Interviewer: What chemical problem does this site pose?

Designer: The target, an ABM domain-containing protein from Venturiales, presents helices, strands and loops where greasy side chains lie among charges of both signs. A binder has to cover the former without stranding the latter away from water or a partner. Every structure and binding effect discussed here is computed rather than measured.

Interviewer: The target sequence is: MAETEAVTLIAILSPKPGKKERVIELMKKIVDGVIANEMGALQYEMFEDINTQEICFVEKYADGAAQKLHENTAYFTESIGALVKEDLLSKDYELRFLKTTAGFHVRS

The starting antibody Fv, numbered sequentially along each chain, is: VH: QVQLQQSGPELVKPGASVKISCKASGYTFSNSYTNWVKQRPGQGLEWIGRIWELYGSSNYSEKFKGKATLTADKSSSTAYMHLSSLTSVDSAVYFCARPKNFYGIFGPLDYWGQGTSVTVSS VL: DILLTQSPAILSVSPGERVSLSCRASQSNTAFVHWYQQRTNGSPRPLIKYSKQLVSGIPSRFSGSGSGTDFTLNINSVESEDIADYFCQQSYQAPLTFGAGTKLELK

The predicted pose of the binder on its target:
């Protein structure tokens, strides 16, 4: 039941001073892979917080299987691996799983 | 503070089944994974699998497919592992464990339950 | 599956000695190796994450190093409370795997 429901989440990455551009570079490789290969990824947008220099993702997947597939892709594993190996974050990245309570995504 | 409290020891006969519980407190249960680990004396630690608490999807070690079934109940913040068709090799201590934060599959297991001893007697 | 080979299996030391415990992976990891301590009748607890990062609350006498296939846990000056089993674990890919452990004991 839960696996067939849409998955909405926010990811927050906190780059160390001077490391933001490298983090963005690595994350763009994931974004490119999602664009090319993940039809079950309904939204996958990377944002920069203009005040904190944090990198934020808004992600939506058709279901739990689509999100599980995303975590197991080579481009996800390789870029996250590089992020950890190069010690680019000041703290572990956060994920916040959301359910829609009110509002809209795209005005039609 | 995060705590994982497991159900008590089980003494069972060959061919029986057991269901081990792992109740979580001190965190948001639905946005993490609960992992299960087997420990026999002299065999070290074996990862059985994990269940995504939010969506109920699970991933198993091939060795434990057909042996273990993972479920979760969000309303009680409790994960369960069902072990079927028990034999002497299933006698072990079983732990539940979870990461401090959900950040995919790459982090350590920060929090561990106290372990549940399962003994399969002849 | 990624096999983790720990050595030695048993290490006998005197208090105050520096020790190094080895963990070798059958495939290259990108620092997704973690170290755990398990005291008799206890649950594992993490000491070192991502090969070299000290877990909050763990004494600074513990440190980790390595990358690729060779990883090391160091205890700079062993104390009696450090008598335990030590395991490495990889989280690079499923199934998650553990080394067989090193038992640290006092002479």
């Amino acid at each position: 039941m839960a696996e067939t429901e849409a998955v909405t989440l926010i990811a927050i990455l906190s780059p160390k001073p001077g490391k933001k551009e490298r983090v963005i570079e690595l994350m763009k490789k994931i974004v490119d892979g999602v664009i090319a290969n993940e039809m079950g990824a309904l939204q996958y947008e990377m944002f920069e917080d203009i005040n904190t220099q944090e990198i934020c993702f808004v992600e939506k997947y058709a279901d739990g299987a689509a999100q599980k597939l995303h975590e197991n892709t080579a481009y996800f594993t390789e870029s996250i691996g590089a992020l950890v190996k190069e010690d680019l974050l000041s703290k572990d990245y956060e994920l916040r799983f959301l359910k829609t309570t009110a509002g809209f995504h795209v005005r039609s | 503070q995060v705590q994982l409290q497991q159900s008590g020891p089980e003494l069972v006969k060959p061919g029986a089944s057991v269901k081990i519980s792992c109740k979580a407190s001190g965190y948001t249960f639905s946005n993490s994974y609960t992992n299960w680990v087997k420990q026999r004396p002299g065999q070290g630690l074996e990862w059985i699998g994990r269940i995504w608490e939010l969506y109920g999807s699970s991933n198993y070690s091939e060795k434990f497919k057909g042996k273990a079934t993972l479920t979760a109940d969000k309303s009680s913040s409790t994960a369960y592992m069902h072990l079927s068709s028990l034999t002497s090799v299933d006698s072990a201590v079983y732990f539940c464990a979870r990461p401090k934060n959900f950040y995919g599959i790459f982090g350590p297991l920060d929090y561990w339950g106290q372990g549940t001893s399962v003994t399969v007697s002849s | 599956d990624i096999l983790l080979t720990q050595s030695p299996a048993i290490l006998s030391v005197s208090p105050g000695e520096r020790v190094s415990l080895s963990c070798r992976a059958s495939q290259s990891n990108t620092a997704f190796v973690h170290w755990y301590q398990q005291r008799t009748n206890g649950s594992p607890r993490p000491l070192i994450k991502y090969s070299k990062q000290l877990v909050s609350g763990i004494p600074s006498r513990f440190s980790g190093s390595g990358s690729g296939t060779d990883f090391t846990l160091n205890i700079n000056s062993v104390e009696s409370e450090d008598i335990a089993d030590y395991f490495c674990q990889q989280s690079y890919q499923a199934p998650l795997t553990f080394g067989a452990g090193t038992k640290l004991e006092l002479k």

The first round brings VH L54R+F102M. What happens?

Designer: The pair is predicted to stabilize the complex and becomes the incumbent, the design to beat. The starting antibody has no reliable placement. Now VH Arg54, in CDR-H2, lies against target Met1 and Phe97, with a backbone-to-backbone hydrogen bond to Met1, while VH Met102, in CDR-H3, grazes target Leu95. Either mutation could be responsible.

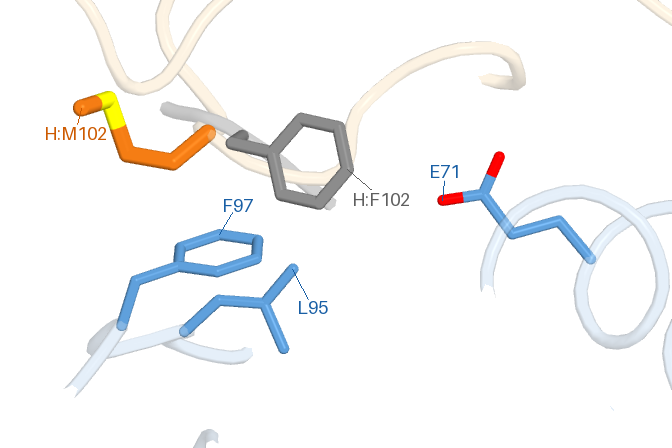
VH F102M beside target Glu71, Leu95 and Phe97, with the old side chain gray, the new one orange and target residues blue. Only one of the repeated predictions is pictured each time, with dashes for its possible hydrogen bonds; the text follows the consensus of the predictions, so the two can differ.

Interviewer: What about VH R54I+Y103L?

Designer: The predicted effect is negative, so the incumbent stays. Its VH Tyr103 hydrogen-bonds to target Gln67 and rests against Glu71, Phe76, Tyr93 and Leu95. Leucine lacks both ring and hydroxyl, which may explain why the variant cannot be placed reliably, though VH Arg54 is gone too.

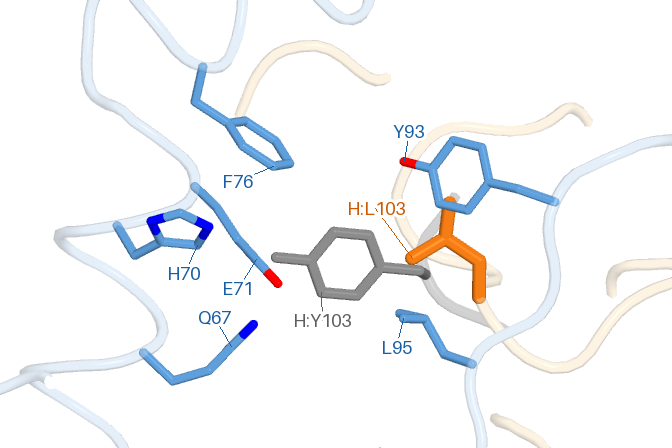
VH Y103L with target Gln67, Glu71, Phe76, Tyr93 and Leu95.

Interviewer: And VH N59G + VL Y50Q?

Designer: That is predicted to bind far worse, with no dependable binding arrangement. VH Asn59 only brushes target Lys68, while VL Tyr50, in CDR-L2, covers target Val84. Glutamine may cover valine poorly, and glycine may loosen CDR-H2.

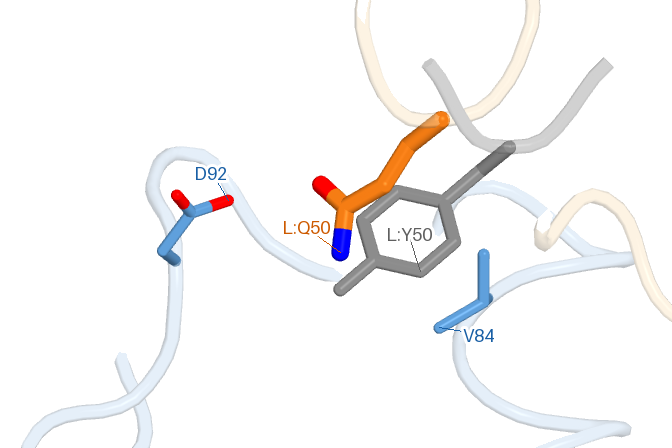
VL Y50Q with target Val84 and Asp92.

Interviewer: How does VL T30V+Y92N fare?

Designer: It is predicted to destabilize the complex, leaving the placement uncertain. In the incumbent, VL Thr30 in CDR-L1 skims target Gly81, and VL Tyr92 in CDR-L3 leans on target Thr77. The smaller asparagine plausibly gives up that support.

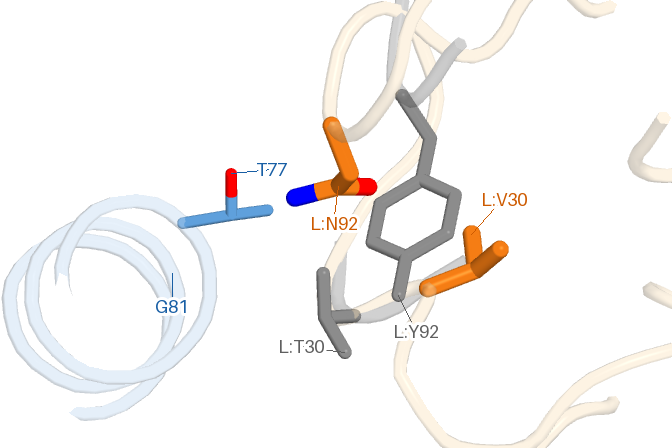
VL T30V+Y92N with target Thr77 and Gly81.

Interviewer: What does VH F106L + VL T30D do?

Designer: The predicted effect is positive, and both mutations carry forward. VL Asp30 replaces a glancing contact with a salt bridge to target Lys85, a plausible source of the gain. VH Leu106, in CDR-H3, keeps target Thr77 and Ile80 but loses Phe76. Nearby, VH Tyr103 gains target Ile80 while giving up its Gln67 hydrogen bond and some other packing.

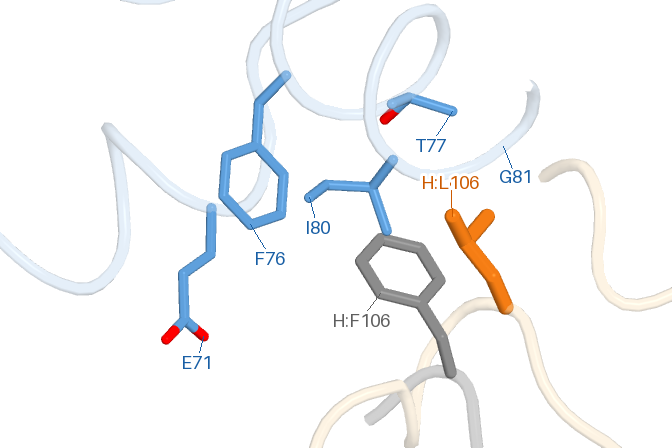
VH F106L with target Phe76, Thr77 and Ile80.

Interviewer: And VH N31D + VL F32L?

Designer: They are predicted to destabilize the complex greatly, and no trustworthy arrangement emerges. VH Asn31, in CDR-H1, sits against target Phe97, where a charge may be unwelcome. VL Phe32 lies over target Gly81, whose lack of a side chain leaves room for a flat ring.

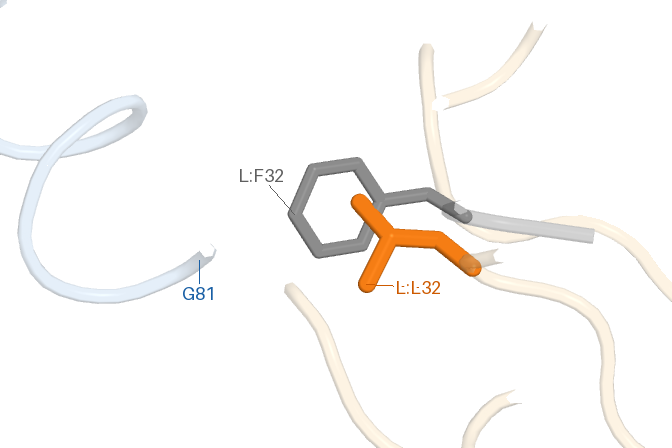
VL F32L with target Gly81.

Interviewer: What about VL A31G+F32L?

Designer: This is also predicted to bind far worse, again without a reliable placement. Glycine removes the methyl of VL Ala31, which adjoins target Lys85. Both rounds share VL F32L, casting suspicion on the lost ring without isolating it.

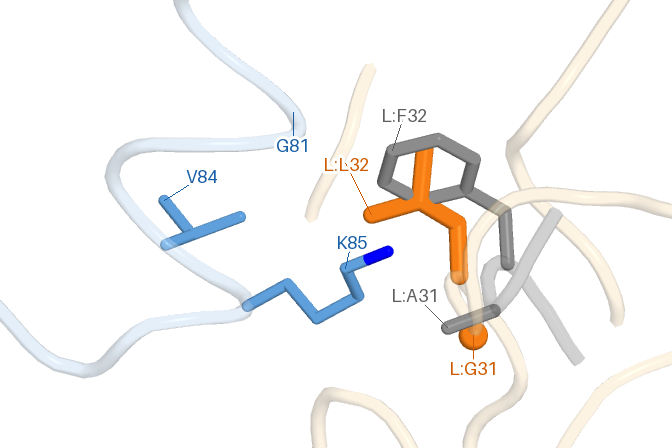
VL A31G+F32L with target Gly81, Val84 and Lys85.

Interviewer: What comes of VH M102H+L106K?

Designer: It is predicted to bind far better and becomes the incumbent. VH Lys106 trades leucine's packing against target Thr77 and Ile80 for a hydrogen bond to Thr77. VH His102 merely grazes target Tyr93, where methionine pressed against Tyr93 and Leu95, and VL Gln53 gains target Asp87. Polar residues may suit these positions, but with packing lost, the contacts do not explain so large a gain.

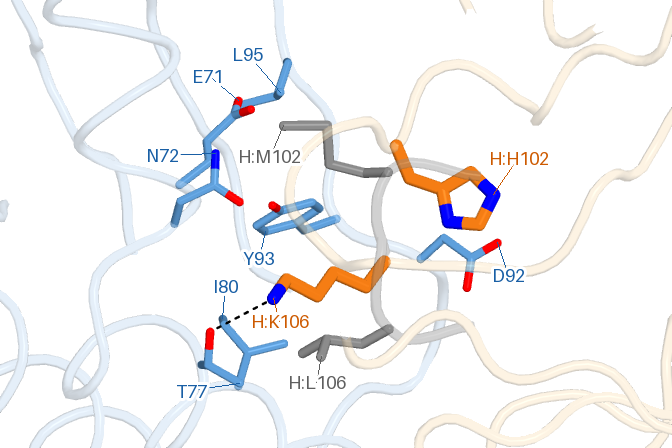
VH M102H+L106K with target Thr77, Ile80, Tyr93 and Leu95.

Interviewer: And VH S57D+Y103A?

Designer: The predicted effect is negative. VH Asp57 turns serine's hydrogen bond with target Lys68 into a salt bridge, but approaches the like charge of target Glu3. VH Ala103 loses tyrosine's contact with target Leu95 and the backbone hydrogen bond to Tyr93, which may outweigh the new bridge.

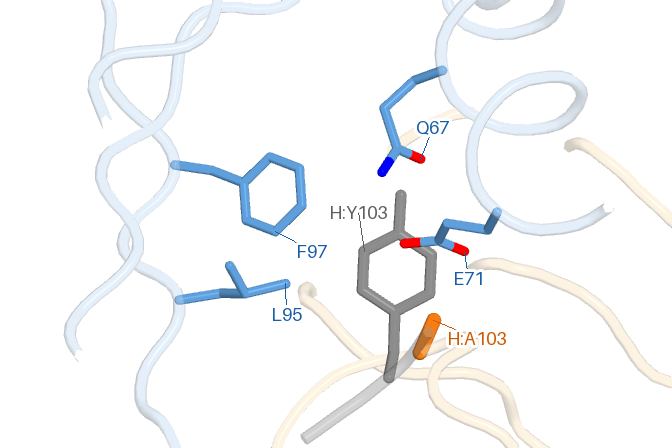
VH Y103A with target Gln67, Glu71, Leu95 and Phe97.

Interviewer: How about VH N101G+Y103L?

Designer: The pair is predicted to bind worse. VH Leu103 meets target Tyr93, but without the backbone hydrogen bond or the Leu95 contact. VH Gly101 exchanges a faint touch on target Tyr93 for one on Asp92, and may make CDR-H3 floppier.

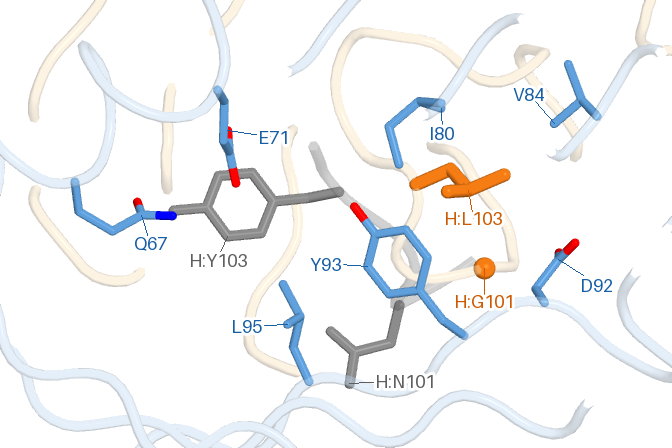
VH N101G+Y103L with target Asp92, Tyr93 and Leu95.

Interviewer: What happens with VH Y55T + VL D30Y?

Designer: The predicted effect is strongly negative, and the placement becomes uncertain. VH Tyr55 spans target Glu3, Val7, Gly64 and Lys68 and hydrogen-bonds to Gln67, a reach threonine probably cannot match. VL Tyr30 also lacks the charge that pairs with target Lys85.

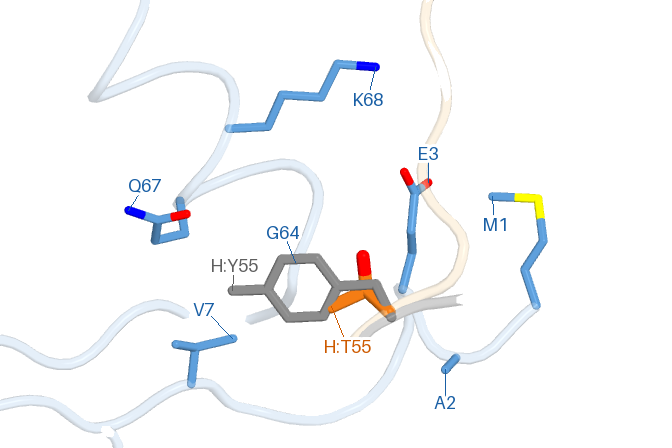
VH Y55T with target Glu3, Val7, Gly64, Gln67 and Lys68.

Interviewer: And VH H102F+Y103I?

Designer: That is predicted to destabilize the complex. VH Phe102 reaches target Leu95, but VH Ile103 leaves it and only skims Tyr93, losing the backbone hydrogen bond. A neighboring ring apparently does not compensate for the tyrosine.

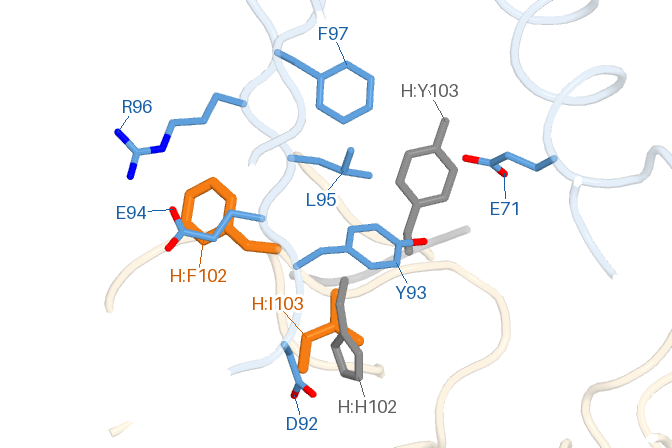
VH H102F+Y103I with target Asp92, Tyr93 and Leu95.

Interviewer: What does VH R54E+Y103H do?

Designer: It is predicted to bind far worse. VH Glu54 leaves target Phe97, and VH His103 gives up target Tyr93 and Leu95 for a faint touch on Asp92. VH His102 gains a hydrogen bond to that aspartate, but VH Trp52 and Ser57 lose target Lys68, suggesting wider disruption of CDR-H2.

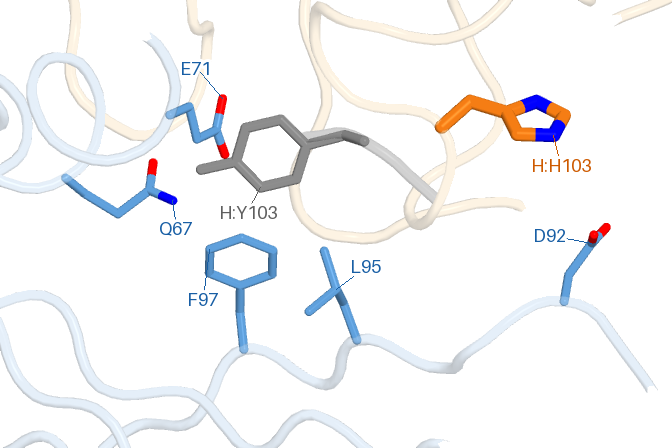
VH Y103H with target Glu71, Asp92, Leu95 and Phe97.

Interviewer: How does VH S57D+P108Y fare?

Designer: It is predicted to stabilize the complex and takes over as incumbent. VH Asp57 again replaces the hydrogen bond to target Lys68 with a salt bridge, now with VH Tyr103 retained. The antibody shifts, bringing VH Asn31 onto target Phe97 and VH Trp52 onto target Glu71, while VL Lys49 loses its bridge to target Asp92. Neither residue at VH position 108 steadily touches the target, but an indirect contribution remains possible.

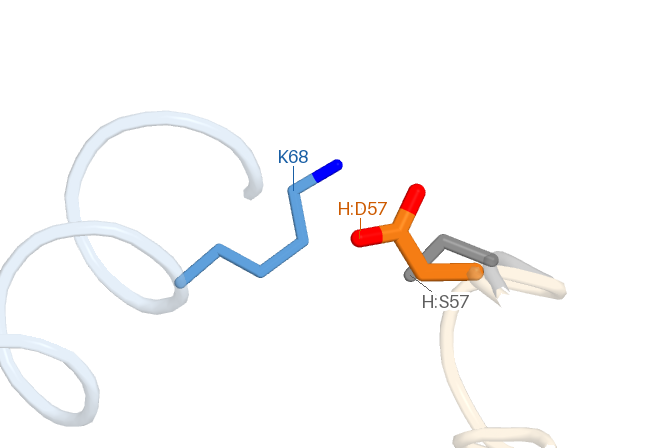
VH S57D with target Lys68, the old binder laid onto the new pose.

Interviewer: What about VH Y103W + VL Y50W?

Designer: The predicted effect is strongly negative. VH Tyr103 now nestles against target Ile80, Val84 and Tyr93 and hydrogen-bonds to Asp92; tryptophan keeps only Ile80 and Tyr93. VL Trp50 keeps target Val84 and adds Asp92, but the antibody shifts, and VL Phe32 and Gln53 lose contacts with target Lys85. The larger rings may crowd the site.

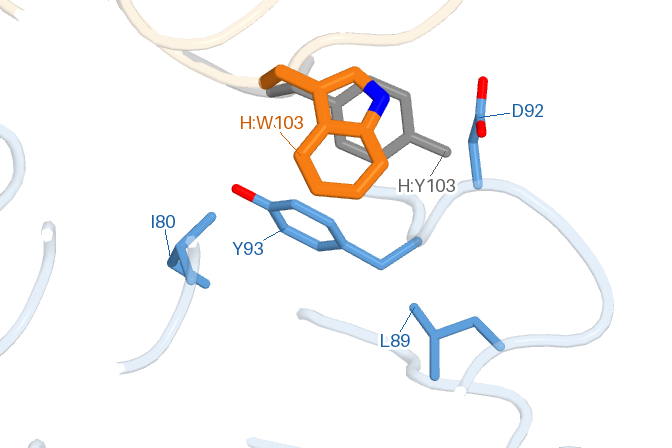
VH Y103W with target Ile80, Leu89, Asp92 and Tyr93, the old binder laid onto the new pose.

Interviewer: And VH Y55E+K100N?

Designer: They are predicted to destabilize the complex severely. VH Glu55 keeps target Gly64 but loses Gln67 and Lys68, and sits near the negative Glu3. VH Asn100 reduces a salt bridge with target Asp92 to a hydrogen bond and packing. Both plausibly worsen the charge match.

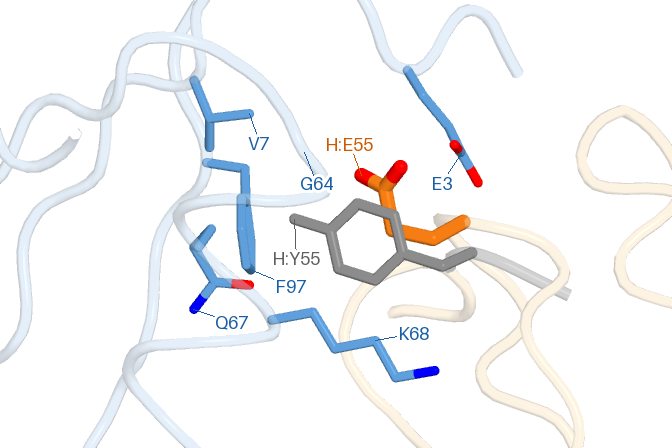
VH Y55E with target Glu3, Gly64, Gln67 and Lys68.

Interviewer: Which design comes out best overall?

Designer: The one carrying VH L54R+S57D+F102H+F106K+P108Y and VL T30D. It is predicted to bind far better than the start, with a confidently modelled interface.

Its sequence is: VH: QVQLQQSGPELVKPGASVKISCKASGYTFSNSYTNWVKQRPGQGLEWIGRIWERYGDSNYSEKFKGKATLTADKSSSTAYMHLSSLTSVDSAVYFCARPKNHYGIKGYLDYWGQGTSVTVSS VL: DILLTQSPAILSVSPGERVSLSCRASQSNDAFVHWYQQRTNGSPRPLIKYSKQLVSGIPSRFSGSGSGTDFTLNINSVESEDIADYFCQQSYQAPLTFGAGTKLELK

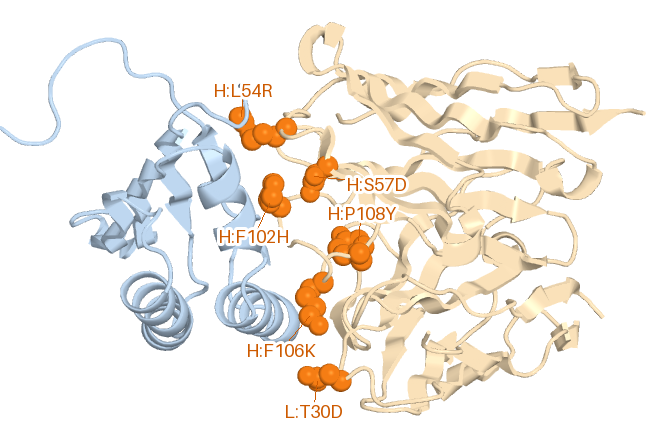
The final complex, with the target pale blue, the binder pale orange and side chains that differ from the start as orange spheres.

Interviewer: So what does this target want from a binder?

Designer: The predictions favor aromatic contacts flanked by matched charges, although paired mutations leave individual contributions inferred. VH Tyr55 packs along the helix bearing target Gln67, VH Tyr103 meets target Ile80, Val84 and Tyr93, and both also hydrogen-bond. VL Phe32 and Tyr50 cover target Gly81 and Val84.

For charge, they favor VH Asp57 opposite target Lys68, VL Asp30 opposite target Lys85, and VH Lys100 opposite target Asp92. Polar side chains that can also pack complete the interface: VH Asn31 and Arg54 at target Phe97, VH His102 at target Glu71, and VH Lys106 at target Thr77.

They argue against shrinking those aromatics, putting acids at VH positions 31, 54 or 55, or introducing glycine into the contact loops. Every variant that replaces VH Tyr103, even with a larger ring, is predicted to bind worse.